Side-chain changes in a minibinder for a mycobacterial polyketide cyclase family protein

The starting design is a helical minibinder of 81 residues that lays its second helix against the target, a Mycobacteriaceae protein of the polyketide cyclase / dehydrase and lipid transport family. All structures and binding effects here are computed, and none is an experimental measurement.

Target sequence: MARGRLEHTADIAAPPEAVAAFLADLVNYEALHPMLVNVRRVPGGTDGATRYLAPHRMRRCGMPIRFTCRVELRTDGPGDIVSHTRQRPGIEMWSTVTVRPHGAGSRLREHVDITAPRLLMNTVLRDGGASHAAMWENLRRHFED

Starting binder sequence: PSSAEEALEIARRMLERNQRSEEPDEFLDSVKFFVYNFVGGGPSPEDAVELVDGVIELAEEDPEFFRELLAFFREFRRRMQ

In silico complex, binder last:
């Protein structure tokens, strides 16, 4: 298994509490993430975390493929969203998103620690990085349009 | 071992676990994801073909159980040419 890391920052012209509340429910991420479809809450969340199944649809080499992530998500105080994502084969992500006041709006910071098979790590970092960058730009538009 | 041989061993283990799973569709999707991301991750064209051909050969050991997977990878193989 290899280790990797992603970081993102976004400025959003909206109150931090509104942004954080929106991000506290993975179902809301369907409006932001380019590949997510039919996100569902499922039983079994622990320690204040909600558990989700998060199906994805994407295209690779012109072919449609599917995969599903299992996500546990909780808030960790005001403005902190913490999640653990599992995806076969052996991909795990630990994410912290912080939303803080910045100017008249909010600054979002995301830090993701990743473990994945060595053969997949570069693709995970490239494609995961691009999809999350798109997701945060769509969050900004969601609040600013 | 080549990166294709290493990837094929990973795929073999995934297919073996899938045959024992009560959730076979999810494991099959995982095999598709793995193979597609290996192919997209920049191996040589020869390594990519070797992996896909190897996965088809493994799945042909139980073609009724892997019917959907075989259809998927045979179409994918056709597009690689």
């Amino acid at each position: 298994m290899a280790r990797g890391r992603l970081e993102h920052t976004a400025d959003i012209a909206a109150p931090p509490e509104a942004v954080a509340a929106f991000l506290a429910d993975l179902v809301n991420y369907e409006a932001l993430h380019p590949m997510l479809v039919n996100v569902r809450r499922v039983p079994g969340g622990t320690d204040g975390a909600t558990r989700y199944l998060a199906p994805h649809r994407m295209r690779r080499c012109g072919m449609p493929i599917r995969f599903t992530c299992r996500v546990e998500l909780r808030t960790d105080g005001p403005g902190d969203i913490v999640s653990h994502t599992r995806q076969r084969p052996g991909i795990e992500m630990w994410s912290t998103v912080t939303v803080r006041p910045h100017g008249a709006g909010s600054r979002l910071r995301e830090h993701v620690d990743i473990t994945a098979p060595r053969l997949l790590m570069n693709t995970v970092l490239r494609d995961g990085g691009a999809s999350h960058a798109a997701m945060w730009e769509n969050l900004r538009r969601h609040f600013e349009d | 071992p080549s990166s294709a041989e290493e990837a094929l061993e990973i795929a073999r283990r995934m297919l073996e676990r899938n045959q024992r799973s009560e959730e076979p569709d999810e494991f099959l999707d995982s095999v598709k994801f793995f193979v597609y991301n290996f192919v997209g991750g920049g191996p040589s064209p020869e390594d990519a073909v070797e992996l896909v051909d190897g996965v088809i050969e493994l799945a042909e050991e139980d073609p009724e159980f892997f019917r959907e997977l075989l259809a998927f990878f045979r179409e994918f193989r056709r597009r690689m040419q």

On binder helix 2, Phe33 rests against target Phe67, Gln87 and Ile91, while binder Glu26 and Asp29 form salt bridges with target arginines. Helix 1 reaches target Pro89 and Leu119, and helix 4 covers the target stretch from Cys61 to Ile65. Every mutation below is in the binder, and each variant is built on and compared with the running best.

1. What happens on changing phenylalanine 27 to valine and phenylalanine 33 to tryptophan? Prediction: The modelled interface improves, and this becomes the running best. Trp33 keeps the old ring's partners and adds target Ile65, Pro89 and Leu120, while binder Val27 only grazes target Arg88, where phenylalanine had packed. The larger ring plausibly fills a mostly hydrophobic patch better, though neither mutation is tested alone.

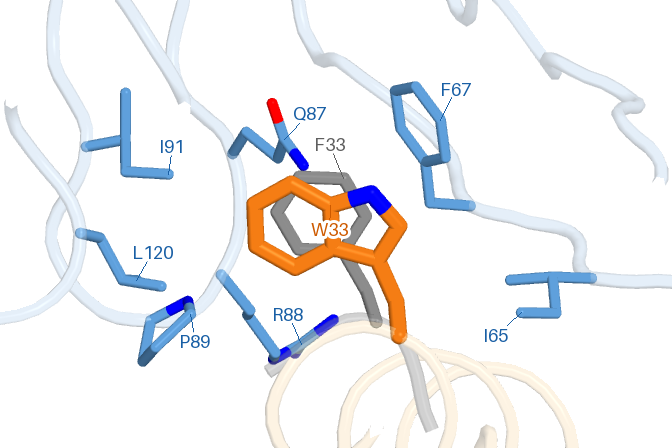
Phenylalanine 33 to tryptophan near target Phe67, Pro89 and Ile91, with the old side chain gray, the new one orange and target residues blue. Dashes in these pictures mark polar contacts in a single prediction; the discussion ignores those that don't recur across predictions.

2. How does aspartate 29 to tyrosine fare? Prediction: It is expected to impair binding severely. The helix 2 aspartate pairs with target Arg66, whereas the tyrosine variant cannot be placed reliably. Lost charge and added bulk may both contribute.

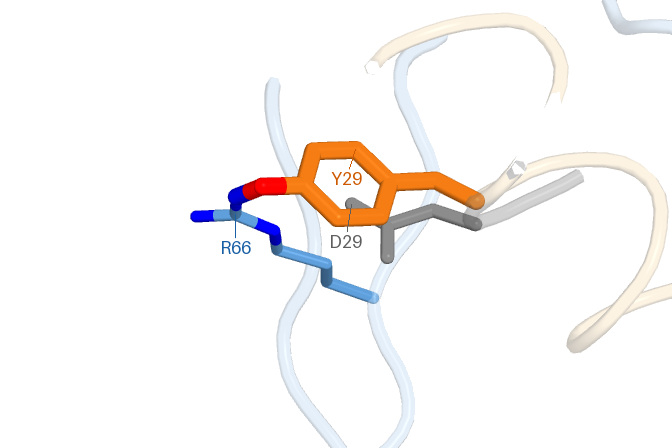
Aspartate 29 to tyrosine, beside target Arg66.

3. What about glutamate 23 to tryptophan? Prediction: The modelled interface deteriorates sharply. This loop glutamate only brushes target Arg70, and the variant has no dependable pose, so the contacts leave the loss unexplained.

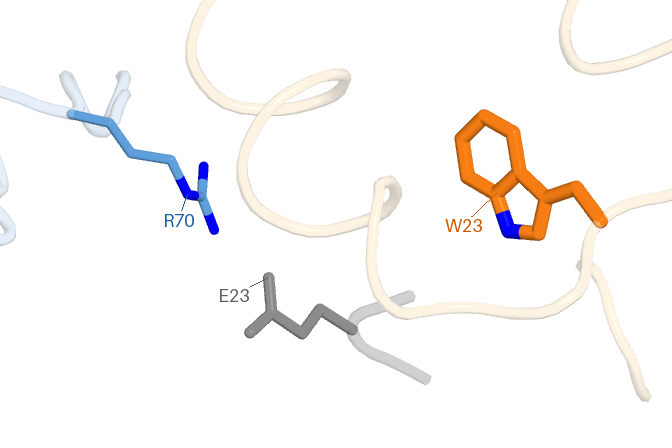
Glutamate 23 to tryptophan near target Arg70, overlaid on the earlier design's pose.

4. What does arginine 17 to tryptophan do? Prediction: The mutation is predicted to be deleterious. On helix 1, tryptophan packs against target Arg88 and removes a positive charge from its neighbourhood. Both look helpful, so the cause is unclear.

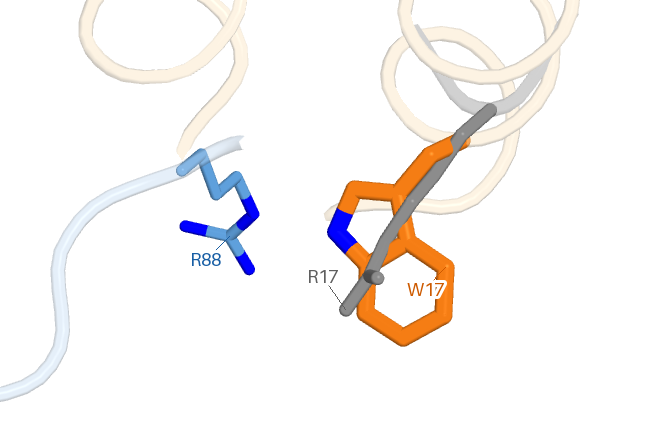
Arginine 17 to tryptophan, beside target Arg88.

5. What follows from isoleucine 10 to phenylalanine, tyrosine 36 to aspartate and asparagine 37 to methionine? Prediction: Together they are predicted to impair binding greatly. Binder Ile10 touches target Pro89, binder Tyr36 meets target Arg60, Cys61 and Ile65, and binder Asn37 rests on target Thr123. The variant's placement is uncertain, and no single mutation can be blamed.

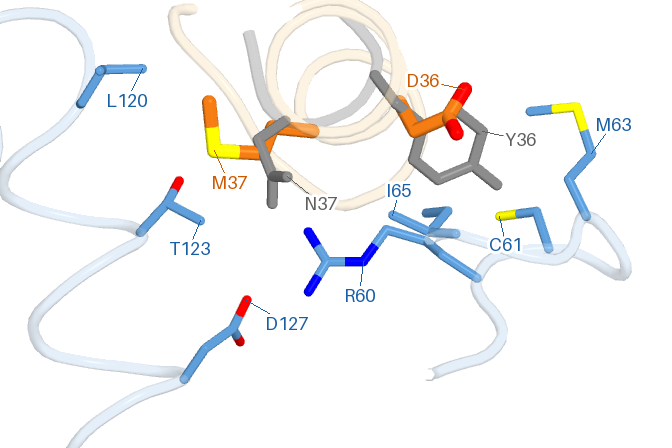
Tyrosine 36 to aspartate and asparagine 37 to methionine, near target Arg60, Ile65 and Thr123.

6. Does changing methionine 14 to isoleucine matter? Prediction: It is predicted to be strongly deleterious. The helix 1 methionine lies against target Pro89, and no convincing pose emerges without it. A shorter, branched side chain may be unable to reproduce that flexible fit.

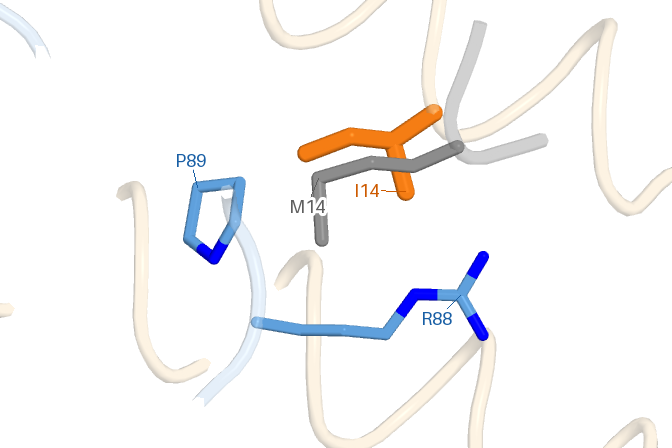
Methionine 14 to isoleucine, near target Arg88 and Pro89.

7. How do serine 3 to aspartate, glycine 41 to asparagine and phenylalanine 76 to tyrosine combine? Prediction: They are predicted to improve binding, and all are kept. Where serine and glycine made only glancing contact, Asp3 forms a salt bridge with target Arg118 and meets target Leu119, and binder Asn41 hydrogen-bonds to target Arg126. Binder Tyr76 retains the contact with target Met63. The new polar pairings could explain the gain, but the credit cannot be divided.

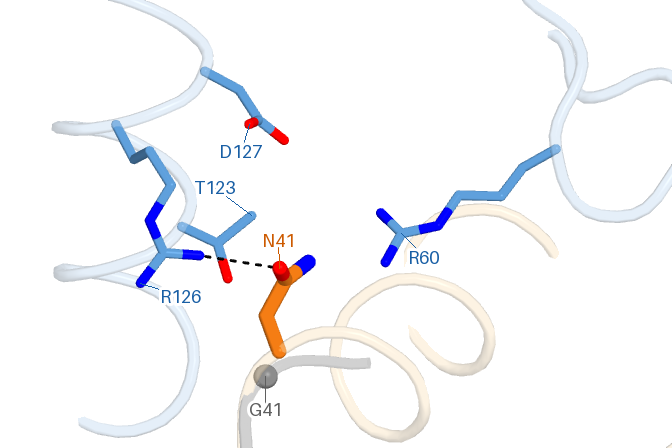
Glycine 41 to asparagine, near target Thr123 and Arg126.

8. What is the effect of tyrosine 36 to valine? Prediction: The modelled interface improves, and valine stays. Both side chains contact target Arg60 and Ile65, but binder Tyr76 now also reaches target Cys61. The smaller residue may let helix 4 settle closer.

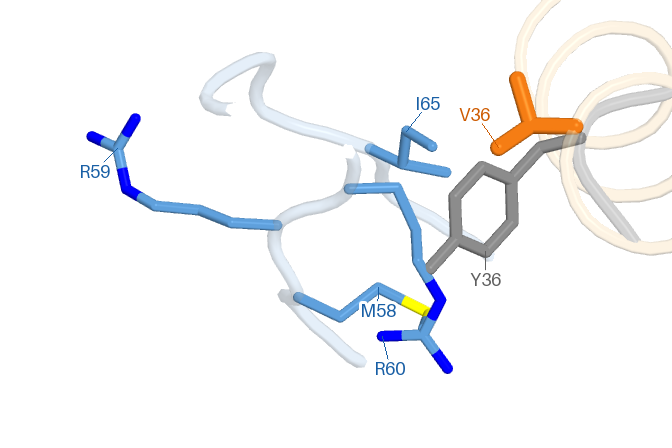
Tyrosine 36 to valine, near target Arg60 and Ile65.

9. And asparagine 37 to serine? Prediction: This is predicted to be beneficial and joins the running best. Asparagine presses on target Thr123, while serine only skims target Leu120 and Thr123. No new bond explains the gain, although a smaller side chain might relieve crowding.

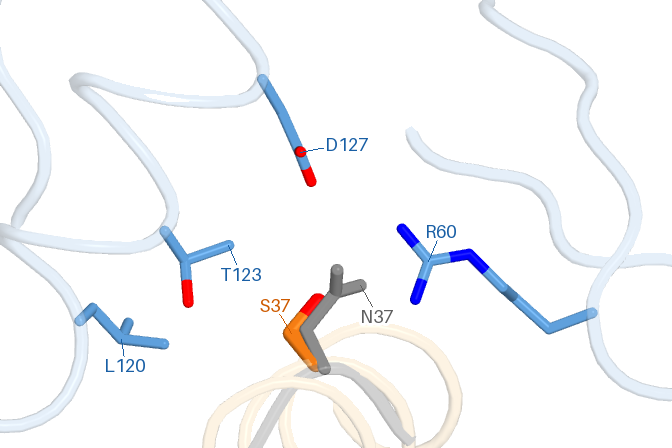
Asparagine 37 to serine, near target Leu120 and Thr123.

10. What comes of alanine 7 to arginine with glycine 40 to asparagine? Prediction: The modelled interface deteriorates badly. Arg7 packs against target Leu119, which alanine hardly reached, and hydrogen-bonds to its backbone, while binder Asn40 newly brushes target Arg60. However, binder Asp3 loses hold of target Arg118 and Leu119, suggesting that the start of helix 1 is displaced.

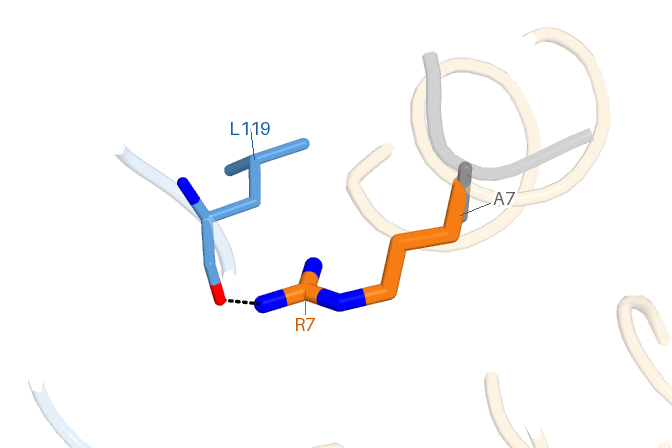
Alanine 7 to arginine, beside target Leu119.

11. How about serine 37 to asparagine with tyrosine 76 to arginine? Prediction: The pair is predicted to impair binding. Asn37 returns to target Thr123 and hydrogen-bonds to target Arg60. Binder Arg76 keeps tyrosine's partners, but its neighbours Glu75 and Arg79 lose contact with target Met63. Undoing the favored serine and loosening helix 4 may both be costly.

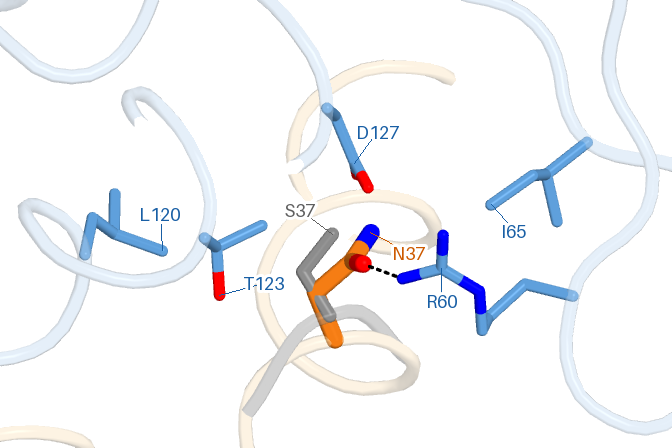
Serine 37 to asparagine, near target Arg60 and Thr123.

12. What results from phenylalanine 72 to aspartate and arginine 79 to histidine? Prediction: The modelled interface deteriorates. Phe72 covers target Met63 and Ile65, whereas aspartate scarcely reaches the methionine. Histidine gives up arginine's packing and its hydrogen bond to the backbone of target Cys61. Shorter, polar side chains probably cover this greasy stretch poorly.

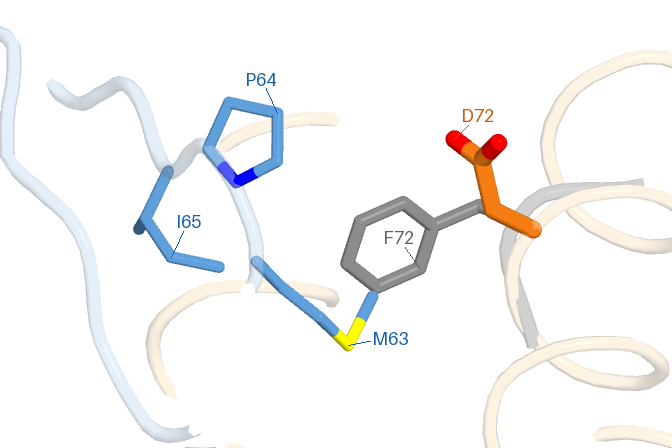
Phenylalanine 72 to aspartate, near target Met63, Pro64 and Ile65.

13. What do arginine 17 to glutamate and asparagine 18 to alanine do? Prediction: They are predicted to improve binding, and both carry forward. Neither old residue has a steady target contact in the running best. Glu17 now forms a salt bridge with target Arg88, while binder Ala18 stays clear. Charge matching is a plausible reason, though alanine might also stabilize the helix.

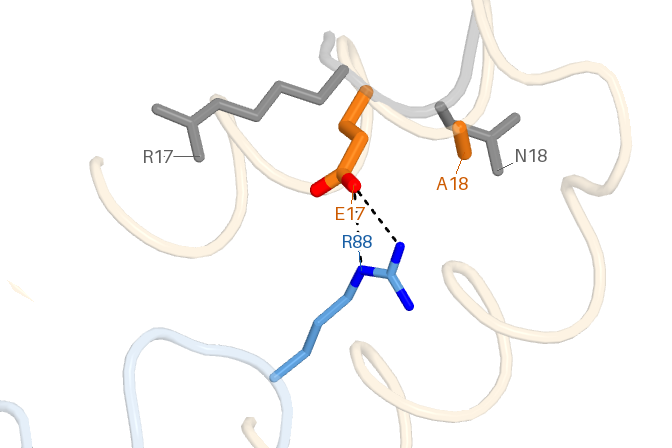
Arginine 17 to glutamate and asparagine 18 to alanine, with target Arg88.

14. How does alanine 7 to tyrosine fare? Prediction: It is predicted to be deleterious. Tyrosine turns a faint touch into packing against target Leu119 and Leu120, with a hydrogen bond to the former's backbone. As with arginine here, extra contact accompanies a poorer result, perhaps because space is limited.

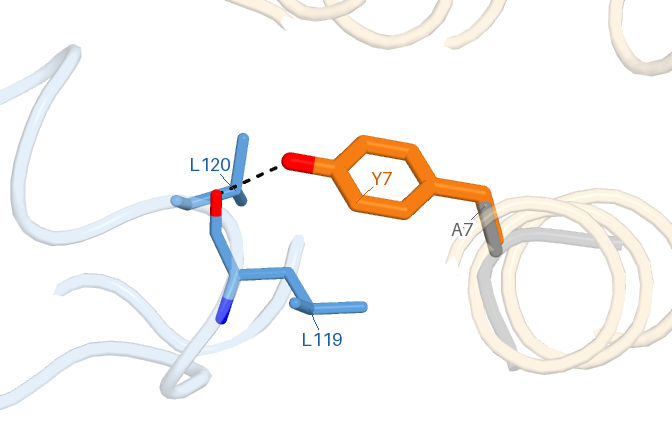
Alanine 7 to tyrosine, near target Leu119 and Leu120.

15. What about glutamate 26 to isoleucine with glutamate 75 to isoleucine? Prediction: The pair is predicted to be neutral and is not kept. Ile26 gives up salt bridges to target Arg70 and Arg88, while binder position 75 still meets target Met63. Binder Asp29 also loses its bridge to target Arg66, so that bridge alone probably does not explain variant 2.

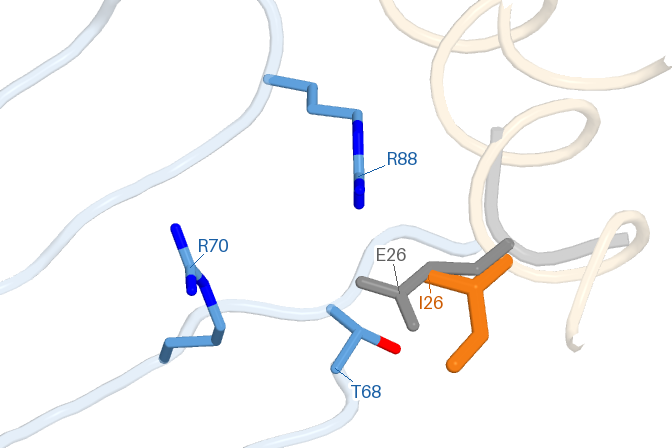
Glutamate 26 to isoleucine, near target Thr68, Arg70 and Arg88.

16. What follows from glutamate 17 to aspartate and asparagine 41 to alanine? Prediction: Modelled binding is essentially unchanged, and the running best stands. The shorter acid no longer reaches target Arg88, and alanine drops the hydrogen bonds to target Thr123 and Arg126. These links may be dispensable, or their loss may be offset in ways the contacts do not show.

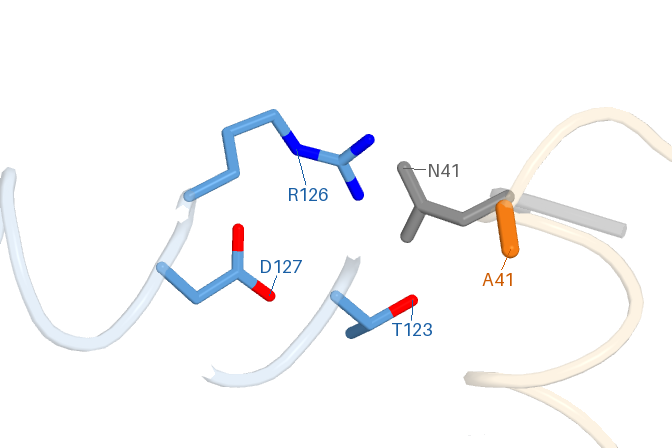
Asparagine 41 to alanine, near target Thr123, Arg126 and Asp127.

17. How do valine 27 to glutamate and asparagine 41 to glycine combine? Prediction: They are predicted to be neutral, and neither is adopted. Glu27 gains a salt bridge with target Arg88 as binder Glu17 loses its own. Likewise, the asparagine's hydrogen bonds disappear while the backbone of binder Gly40 picks up target Arg126. The exchanges may roughly cancel.

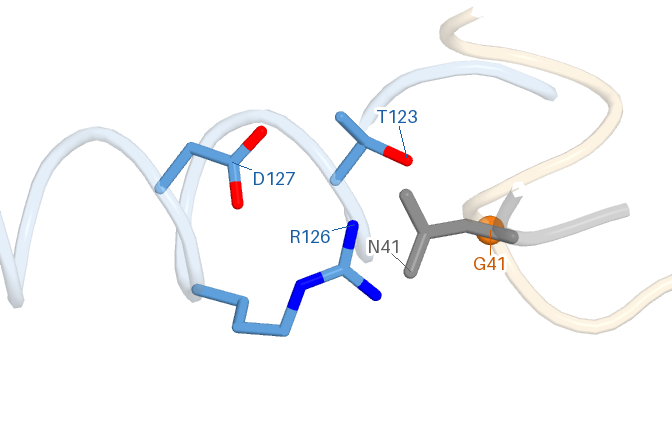
Asparagine 41 to glycine, near target Thr123, Arg126 and Asp127.

The overall best is variant 13, which also carries the mutations of variants 1, 7, 8 and 9. Its interface is modelled with confidence, and its predicted binding is far better than that of the starting design.

Final binder sequence: PSDAEEALEIARRMLEEAQRSEEPDEVLDSVKWFVVSFVGNGPSPEDAVELVDGVIELAEEDPEFFRELLAFFREYRRRMQ

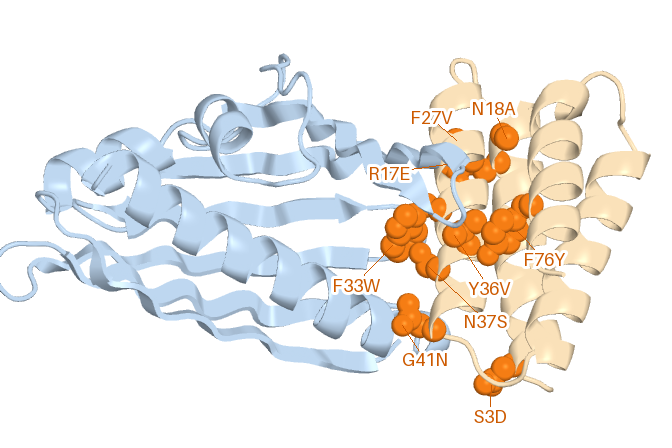
The final complex, with the target pale blue, the binder pale orange and side chains that differ from the start as orange spheres.

Against this target, the predictions favor a hydrophobic centre, with binder Trp33 spanning the patch around target Phe67, Pro89 and Ile91, supported by binder Ile10, Met14 and Phe34. On binder helix 4, they favor aromatic residues at 72 and 76 and a long arginine at 79 over the region around target Met63. Compact side chains do best at binder positions 7, 36 and 37.

Acidic residues at binder positions 3, 17 and 29 complement the target's arginines, although individual salt bridges often appear expendable, and positions 26 and 41 tolerate change in the combinations tried. The predictions argue against bulky aromatics at binder positions 7, 17, 23 and 29, against isoleucine at 14, and against stripping helix 4 of its packing.